Redesigning a minibinder for a reactive intermediate/imine deaminase

The starting design is a 78-residue minibinder with two helices, both resting against a reactive intermediate/imine deaminase from Actinomycetes. Every structure and binding verdict here comes from computation, not measurement.

Target sequence: MSQVAPAHPGQARHPYSPVRETETGLVFVAGQLGIADGRIVEGGIAAETKQAFANLRARLGAVGLDPRSLVKITVYLTSMADRNEMDAIYEDALPHPLPARTCIAVAELPYGARIEIDAIGVRDGT

Starting design: QSEAERQAHIADLNGQFETHLGTIQDYYKGELAKARKEAAAKGLSEKLLQGILANIRLTKSEDIHELNHSLKKALAEQ

Computed backbone of the complex, before any changes:
């Protein structure tokens, strides 16, 4: 018999921190999906990329940082055919100097998402 | 299995969803209120407060997404 999974809201339900800052000022941001209003946004890779970056900014904002602090981004795609369209959004989302980057295709992402991004930042490093 | 039984199962799944959604909404209403109260007590800047609130709202959105995904899977089995 099918069930809807019970709600256990908050970080105690998730086995990870959305943002973790070390005592030395390194900031690790968990992978961000293009989720808004309780759903993966519609509009394909362009819309999901825009929303994933908005979510990355929200995580940084919680510790008083913004994308200027970023030094590394990892981009996970479910298809490399999407890379050029993603890149157009990516370039507009980030200030210079750009972070180092890894961009790879993976077999799948949670919930059927097209993109996930994680990031490393440094407080007062630039 | 009759159409009436299938529809009763669907109604039950939607009822479970609504109950769990209410739990999520109540929890995050409390979290937002606590964050504002703490920010006022500590004299945090408006910019930092808005970042903290945005982070809470995003986590709420992720929890709701997980719940939506769970309902979608359950309904697909009917």
């Amino acid at each position: 018999m099918s069930q809807v999974a019970p709600a256990h809201p908050g970080q105690a339900r998730h086995p990870y921190s959305p943002v973790r800052e070390t005592e030395t000022g390194l900031v690790f941001v968990a992978g961000q999906l293009g989720i808004a209003d309780g759903r993966i946004v519609e509009g394909g890779i362009a819309a999901e990329t825009k929303q994933a970056f908005a979510n990355l900014r929200a995580r940084l904002g919680a510790v008083g940082l913004d994308p200027r602090s970023l030094v590394k981004i990892t981009v996970y795609l479910t298809s490399m055919a999407d890379r050029n369209e993603m890149d157009a959004i990516y370039e507009d989302a980030l200030p210079h100097p750009l972070p180092a980057r890894t961009c790879i295709a993976v077999a799948e992402l949670p919930y059927g998402a097209r993109i996930e991004i994680d990031a490393i930042g440094v407080r007062d490093g630039t | 299995q009759s159409e009436a039984e299938r529809q009763a199962h669907i109604a039950d799944l939607n009822g479970q969803f609504e109950t769990h959604l209410g739990t999520i909404q109540d929890y995050y209403k409390g979290e937002l209120a606590k964050a504002r109260k703490e920010a006022a007590a500590k004299g945090l800047s408006e910019k930092l407060l808005q970042g903290i609130l945005a982070n809470i709202r995003l986590t709420k959105s992720e929890d709701i997404h997980e719940l939506n995904h769970s309902l979608k899977k359950a309904l697909a089995e009917q």

The first helix follows the target's N-terminal loop, from M1 to G10. The second passes the target helix carrying R59, crosses the target's I35 to R39 loop and Y111, and ends beside that same N-terminus. Each candidate is made from, and compared with, the baseline, meaning the best design so far. Swaps are always in the binder.

The first candidate swaps L to S at position 58 and H to W at position 65. The predicted effect on affinity is strongly detrimental. On the second helix, L58 lies against target N55 and R59, while H65 nestles among target I35, G38, R39 and Y111 and hydrogen bonds to the G38 backbone. The variant has no reliable placement, so lost packing and crowding are only guesses.

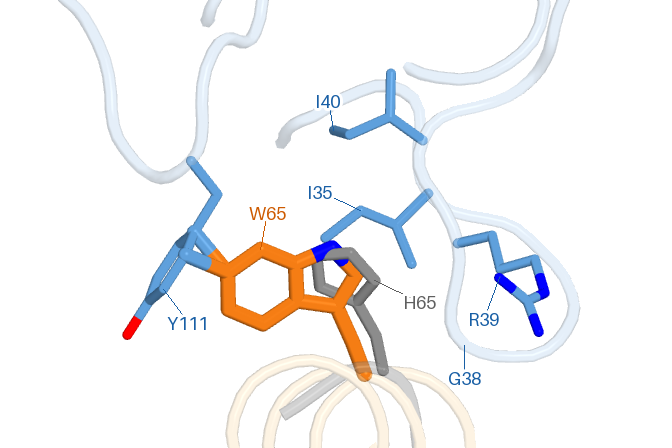
H to W at position 65 near target I35, G38, R39 and Y111, with the old side chain gray, the new one orange and target residues blue. Each close-up shows one of several predicted models, with close polar atoms joined by dashes; the text counts only contacts that most of the models share.

Swapping Y to W at position 28 and N to Q at position 68 is likely very detrimental to binding. The first-helix tyrosine touches target P9, but tryptophan finds no lasting partner. On the second helix, glutamine loses asparagine's hydrogen bond to the target's G38 backbone. Either loss could matter.

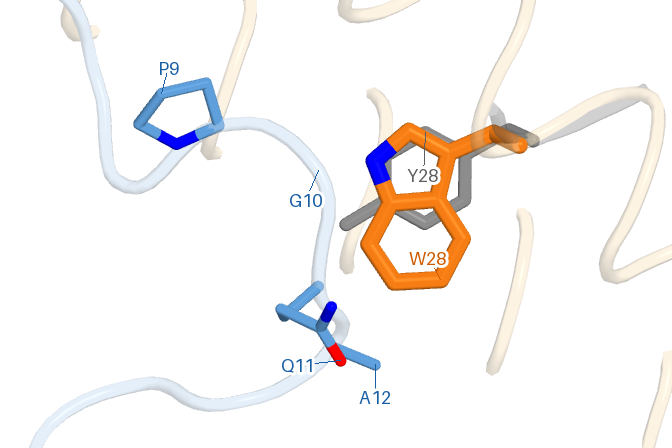
Y to W at position 28, near target P9 and G10.

With H to G at position 65 and N to R at position 68, predicted binding improves. Glycine gives up most of histidine's contact with the target loop, and arginine rests against target R39 despite their shared positive charge. These contacts do not readily explain the gain. Both swaps enter the baseline.

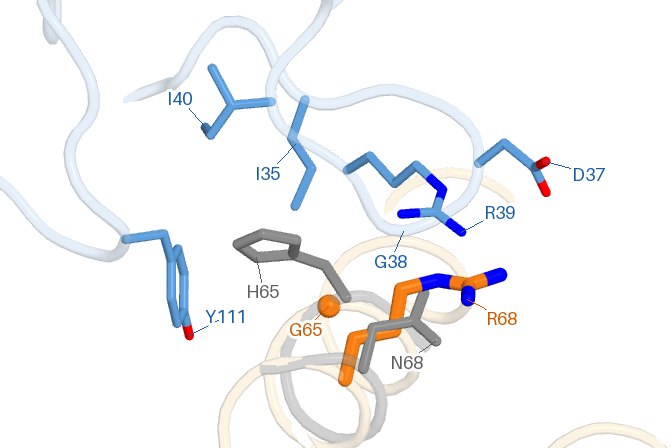
H to G at position 65 and N to R at position 68, beside target G38, R39 and Y111.

The modelled affinity of the next candidate, H to G at position 20 and N to S at position 55, comes out ahead. Glycine sheds first-helix packing against target V4, P6 and A7. Serine, on the second helix, leaves target A62 but preserves the hydrogen bonding to R59. Binder Y28 and D63 gain bonds to the target's G10 backbone, so smaller side chains may let the surfaces settle differently. Both swaps are kept.

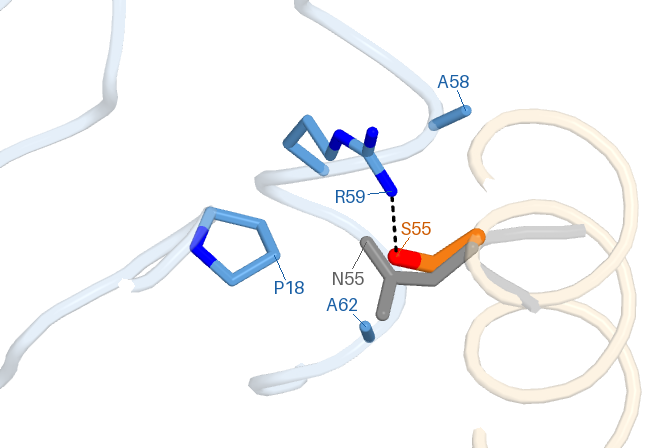
N to S at position 55, near target R59 and A62.

For E to H at position 77, no effect on affinity is expected. Near the end of the second helix, glutamate hydrogen bonds to target S2, which histidine only grazes. The bonds to target G10 also go, while the backbone of binder A74 gains one to S2, perhaps compensating. The baseline stands.

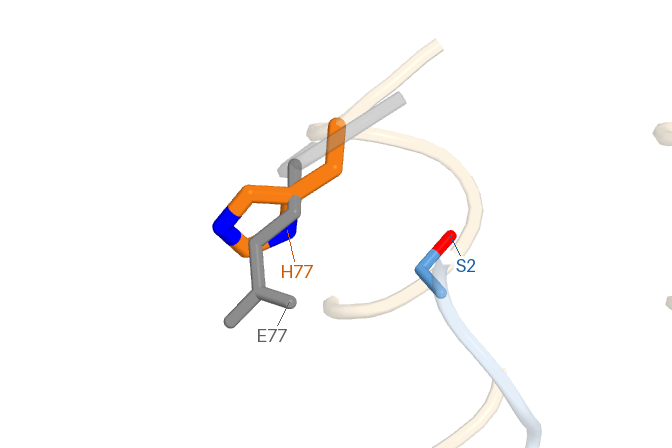
E to H at position 77, beside target S2.

A to L at position 74, a turn earlier, is likely neutral for binding. Alanine hardly reaches the target, whereas leucine packs against its Q3 and V4. However, binder L13 loses those same partners, suggesting that one leucine simply replaces another. Alanine stays.

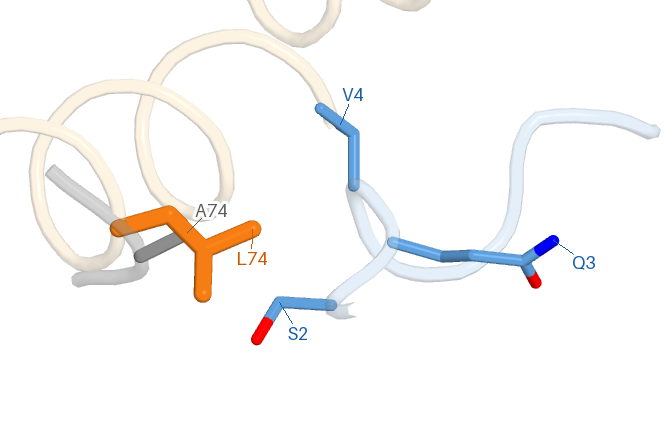
A to L at position 74, with target S2, Q3 and V4.

With G to T at position 65, computed binding improves. Where glycine made little contact, threonine fits against target I35, R39 and Y111 and hydrogen bonds to the G38 and R39 backbone. A compact side chain offering both a methyl and a hydroxyl seems well suited to this mix of nonpolar surface and exposed backbone. Binder L48 also picks up target V63. Threonine joins the baseline.

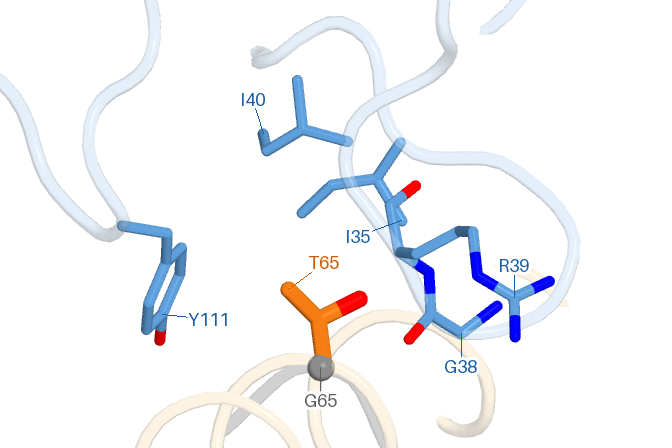
G to T at position 65, among target I35, G38, R39 and Y111.

The predicted affinity with L to F at position 48 and Q to R at position 78 comes out behind. Early in the second helix, phenylalanine keeps leucine's contact with target V63 and adds G64, but binder I52 loses target A62. At the binder's tip, arginine drops glutamine's hydrogen bond to target S2. The cost could lie at either end.

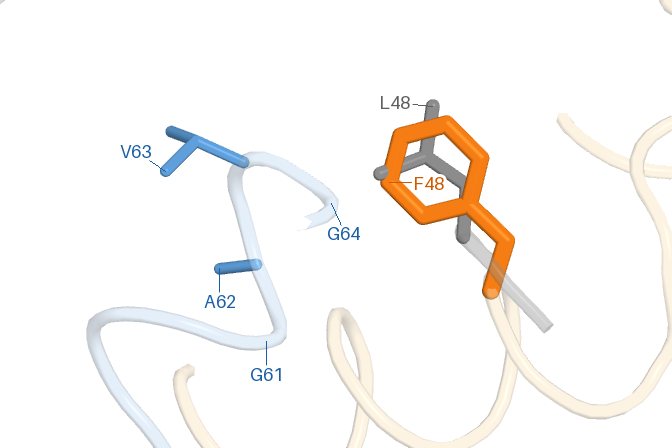
L to F at position 48, near target A62, V63 and G64.

Next come S to K at position 61 and R to H at position 68, and the expected effect is severely detrimental. In the baseline, S61 hydrogen bonds to the target backbone at D37 and G38, and R68 now bonds to G38 too. The variant cannot be placed with confidence. Lysine may be too long for serine's niche, though neither swap is tested alone.

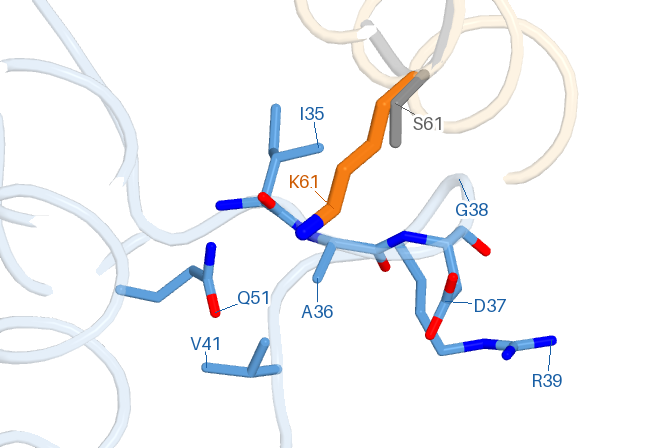
S to K at position 61, overlaid on the baseline's pose beside target D37 and G38.

E to Q at position 77 is likely neutral and is not kept. Both side chains lie against target S2, so the negative charge appears dispensable, as the histidine result also suggests.

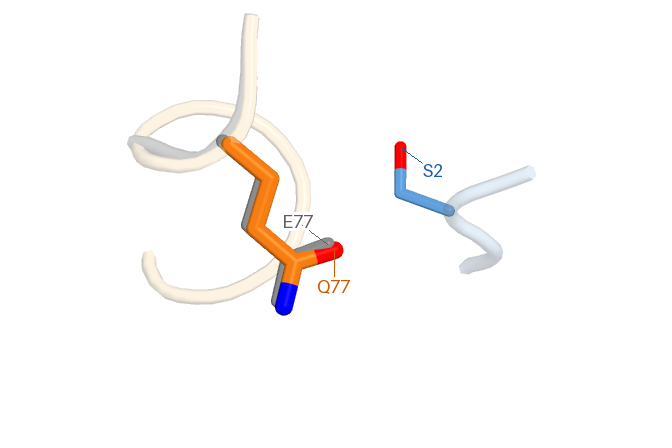
E to Q at position 77, beside target S2.

When the swap is L to M at position 58, modelled binding suffers. Methionine retains leucine's contacts with target N55 and R59 and even adds A58, so the contacts alone do not explain it. Leucine's branched, less flexible shape may fit this target helix at a lower cost.

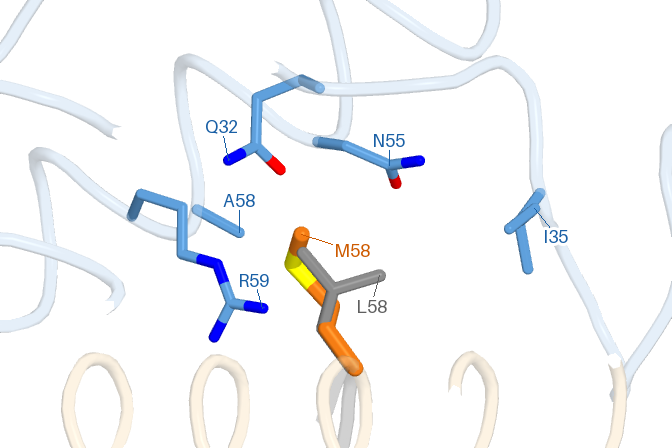
L to M at position 58, against target N55, A58 and R59.

The computed affinity with G to M at position 51 and T to Y at position 59 comes out far behind. Glycine only skims the target helix, while methionine presses on its G61. Tyrosine trades threonine's hydrogen bond to target R59 for packing against P18 and R59. Binder L48 and I52 lose their hold on that helix, suggesting that the added bulk props the surfaces apart.

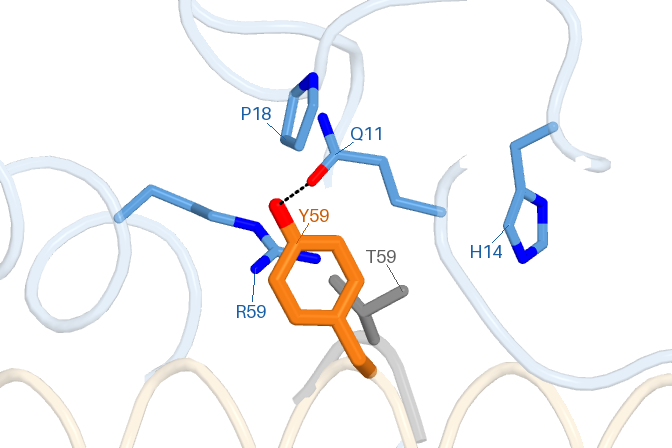
T to Y at position 59, near target P18 and R59.

For Y to F at position 27 with T to I at position 59, the predicted effect is detrimental. Phenylalanine keeps target P9 and adds G10. Isoleucine touches target H14 but has no hydroxyl to bond with R59, and binder L48 loses target V63. The missing bond is a plausible cause, though not an isolated one.

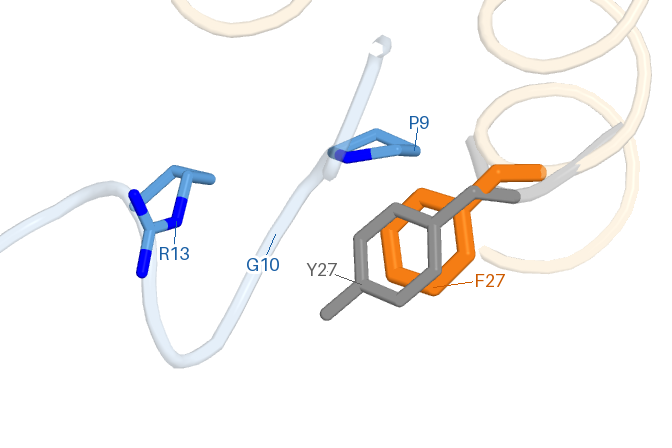
Y to F at position 27, near target P9 and G10.

Swapping L to K at position 58 and T to V at position 65 is likely detrimental. Lysine hydrogen bonds to target N55 and touches A58 but abandons R59. Valine, close to threonine in shape, keeps the packing around target I35 and Y111 yet cannot make the hydroxyl's backbone bonds. Both changes may contribute.

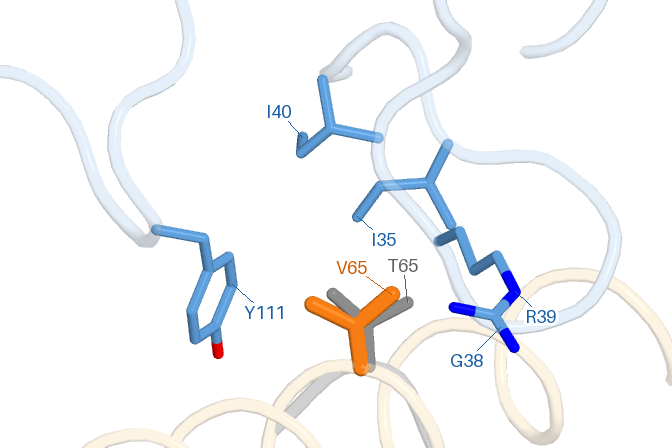
T to V at position 65, among target I35, G38, R39 and Y111.

With H to K at position 9 and T to I at position 23, predicted binding is essentially unaffected. Lysine loosens histidine's contact with target M1, position 23 moves from target P9 to P6, and binder T59 gains target H14. These first-helix contacts seem adaptable. Neither swap is kept.

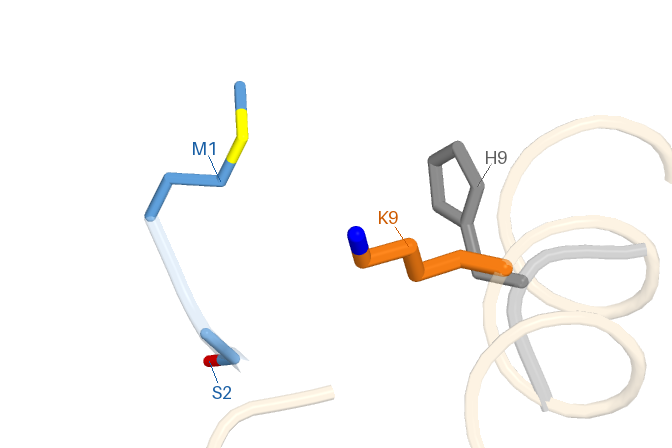
H to K at position 9, near target M1 and S2.

The expected affinity with S to R at position 61 and R to Y at position 68 comes out behind. The new arginine lies on target A36 and the tyrosine on R39, but both positions lose their hydrogen bonds to the loop's backbone. Removing the like-charge pairing at position 68 apparently does not make up for that.

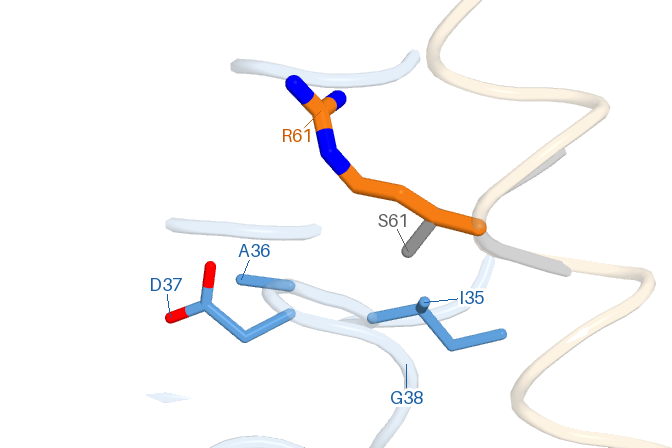
S to R at position 61, beside target A36, D37 and G38.

From T to D at position 59 and H to Y at position 69, no real effect is expected. Aspartate turns the hydrogen bond with target R59 into a salt bridge, tyrosine takes over histidine's packing on target Y111, and binder E66 gains a salt bridge to target R13. The cost of stripping water from these charges may offset their pairing. The baseline is unchanged.

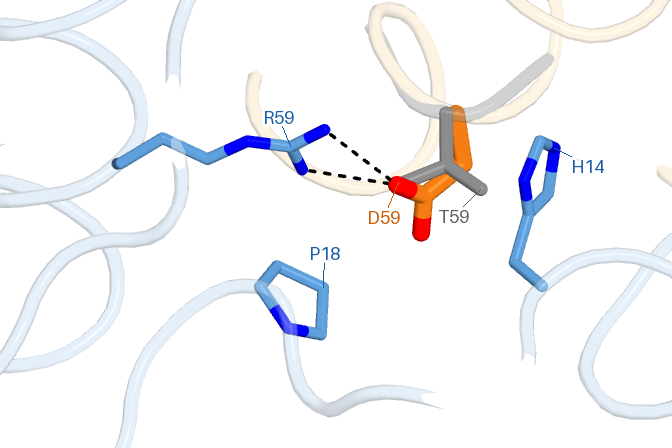
T to D at position 59, with target H14, P18 and R59.

Swapping L to R at position 58 and R to P at position 68 is likely highly detrimental. Arginine, like lysine before it, bonds to target N55 and leaves R59. Proline loses the contacts with target G38 and R39 and may distort the second helix, since it lacks a backbone NH. The binder shifts, and its H9 and L13 come off the target's N-terminus.

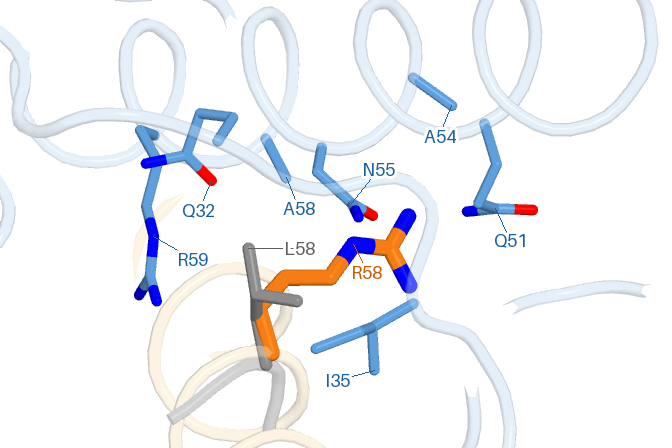
L to R at position 58, near target N55, A58 and R59.

With L to N at position 13 and H to F at position 69, modelled binding is about the same. Phenylalanine keeps the contact with target Y111, while asparagine lets go of target Q3 and V4. The binder shifts, and its H9 and Q16 lose target M1 and V4, so this part of the first helix may contribute little. Neither swap is adopted.

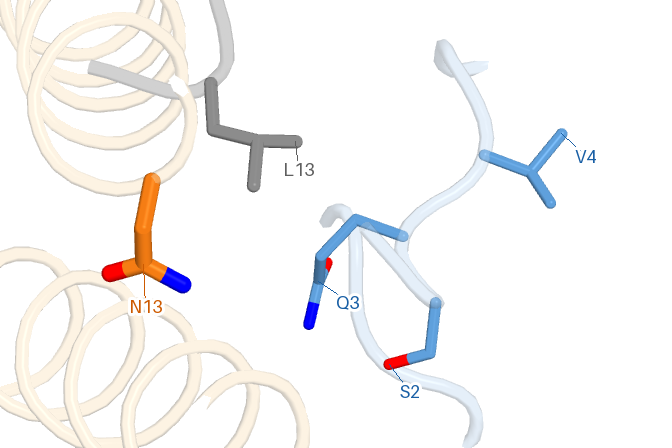
L to N at position 13, near target S2, Q3 and V4.

The best design overall carries H to G at position 20, N to S at position 55, H to T at position 65 and N to R at position 68. Its interface is confidently modelled, and its predicted binding is far better than the starting design's.

Final design: QSEAERQAHIADLNGQFETGLGTIQDYYKGELAKARKEAAAKGLSEKLLQGILASIRLTKSEDITELRHSLKKALAEQ

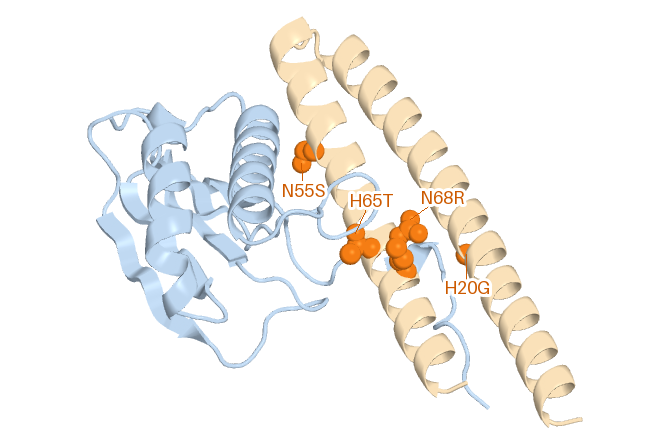
The final complex, with the target pale blue, the binder pale orange and side chains that differ from the start as orange spheres.

The predictions favor an interface carried by the middle of the second helix. Around target R59, they favor leucine at binder position 58 and a small polar partner, threonine or aspartate, at 59. Binder S55 and E62 also engage that arginine, although the former arrived together with G20 and the latter was never varied. Along the target's I35 to R39 loop, they favor side chains that hydrogen bond to backbone: threonine at 65, which has the clearest evidence, and serine at 61 and arginine at 68, judged only through paired swaps. Position 69 appears to accept various rings against target Y111, and binder positions 9, 13, 23, 74 and 77, facing the target's N-terminal loop, tolerate the swaps tried.

The predictions disfavor replacing binder L58, even with methionine. With less certainty, because the swaps came in pairs, they also disfavor bulk at 51, 59 and 61, tryptophan or valine at 65, and proline at 68. In these models, the target rewards compact, well-placed side chains more than larger ones that merely touch more surface.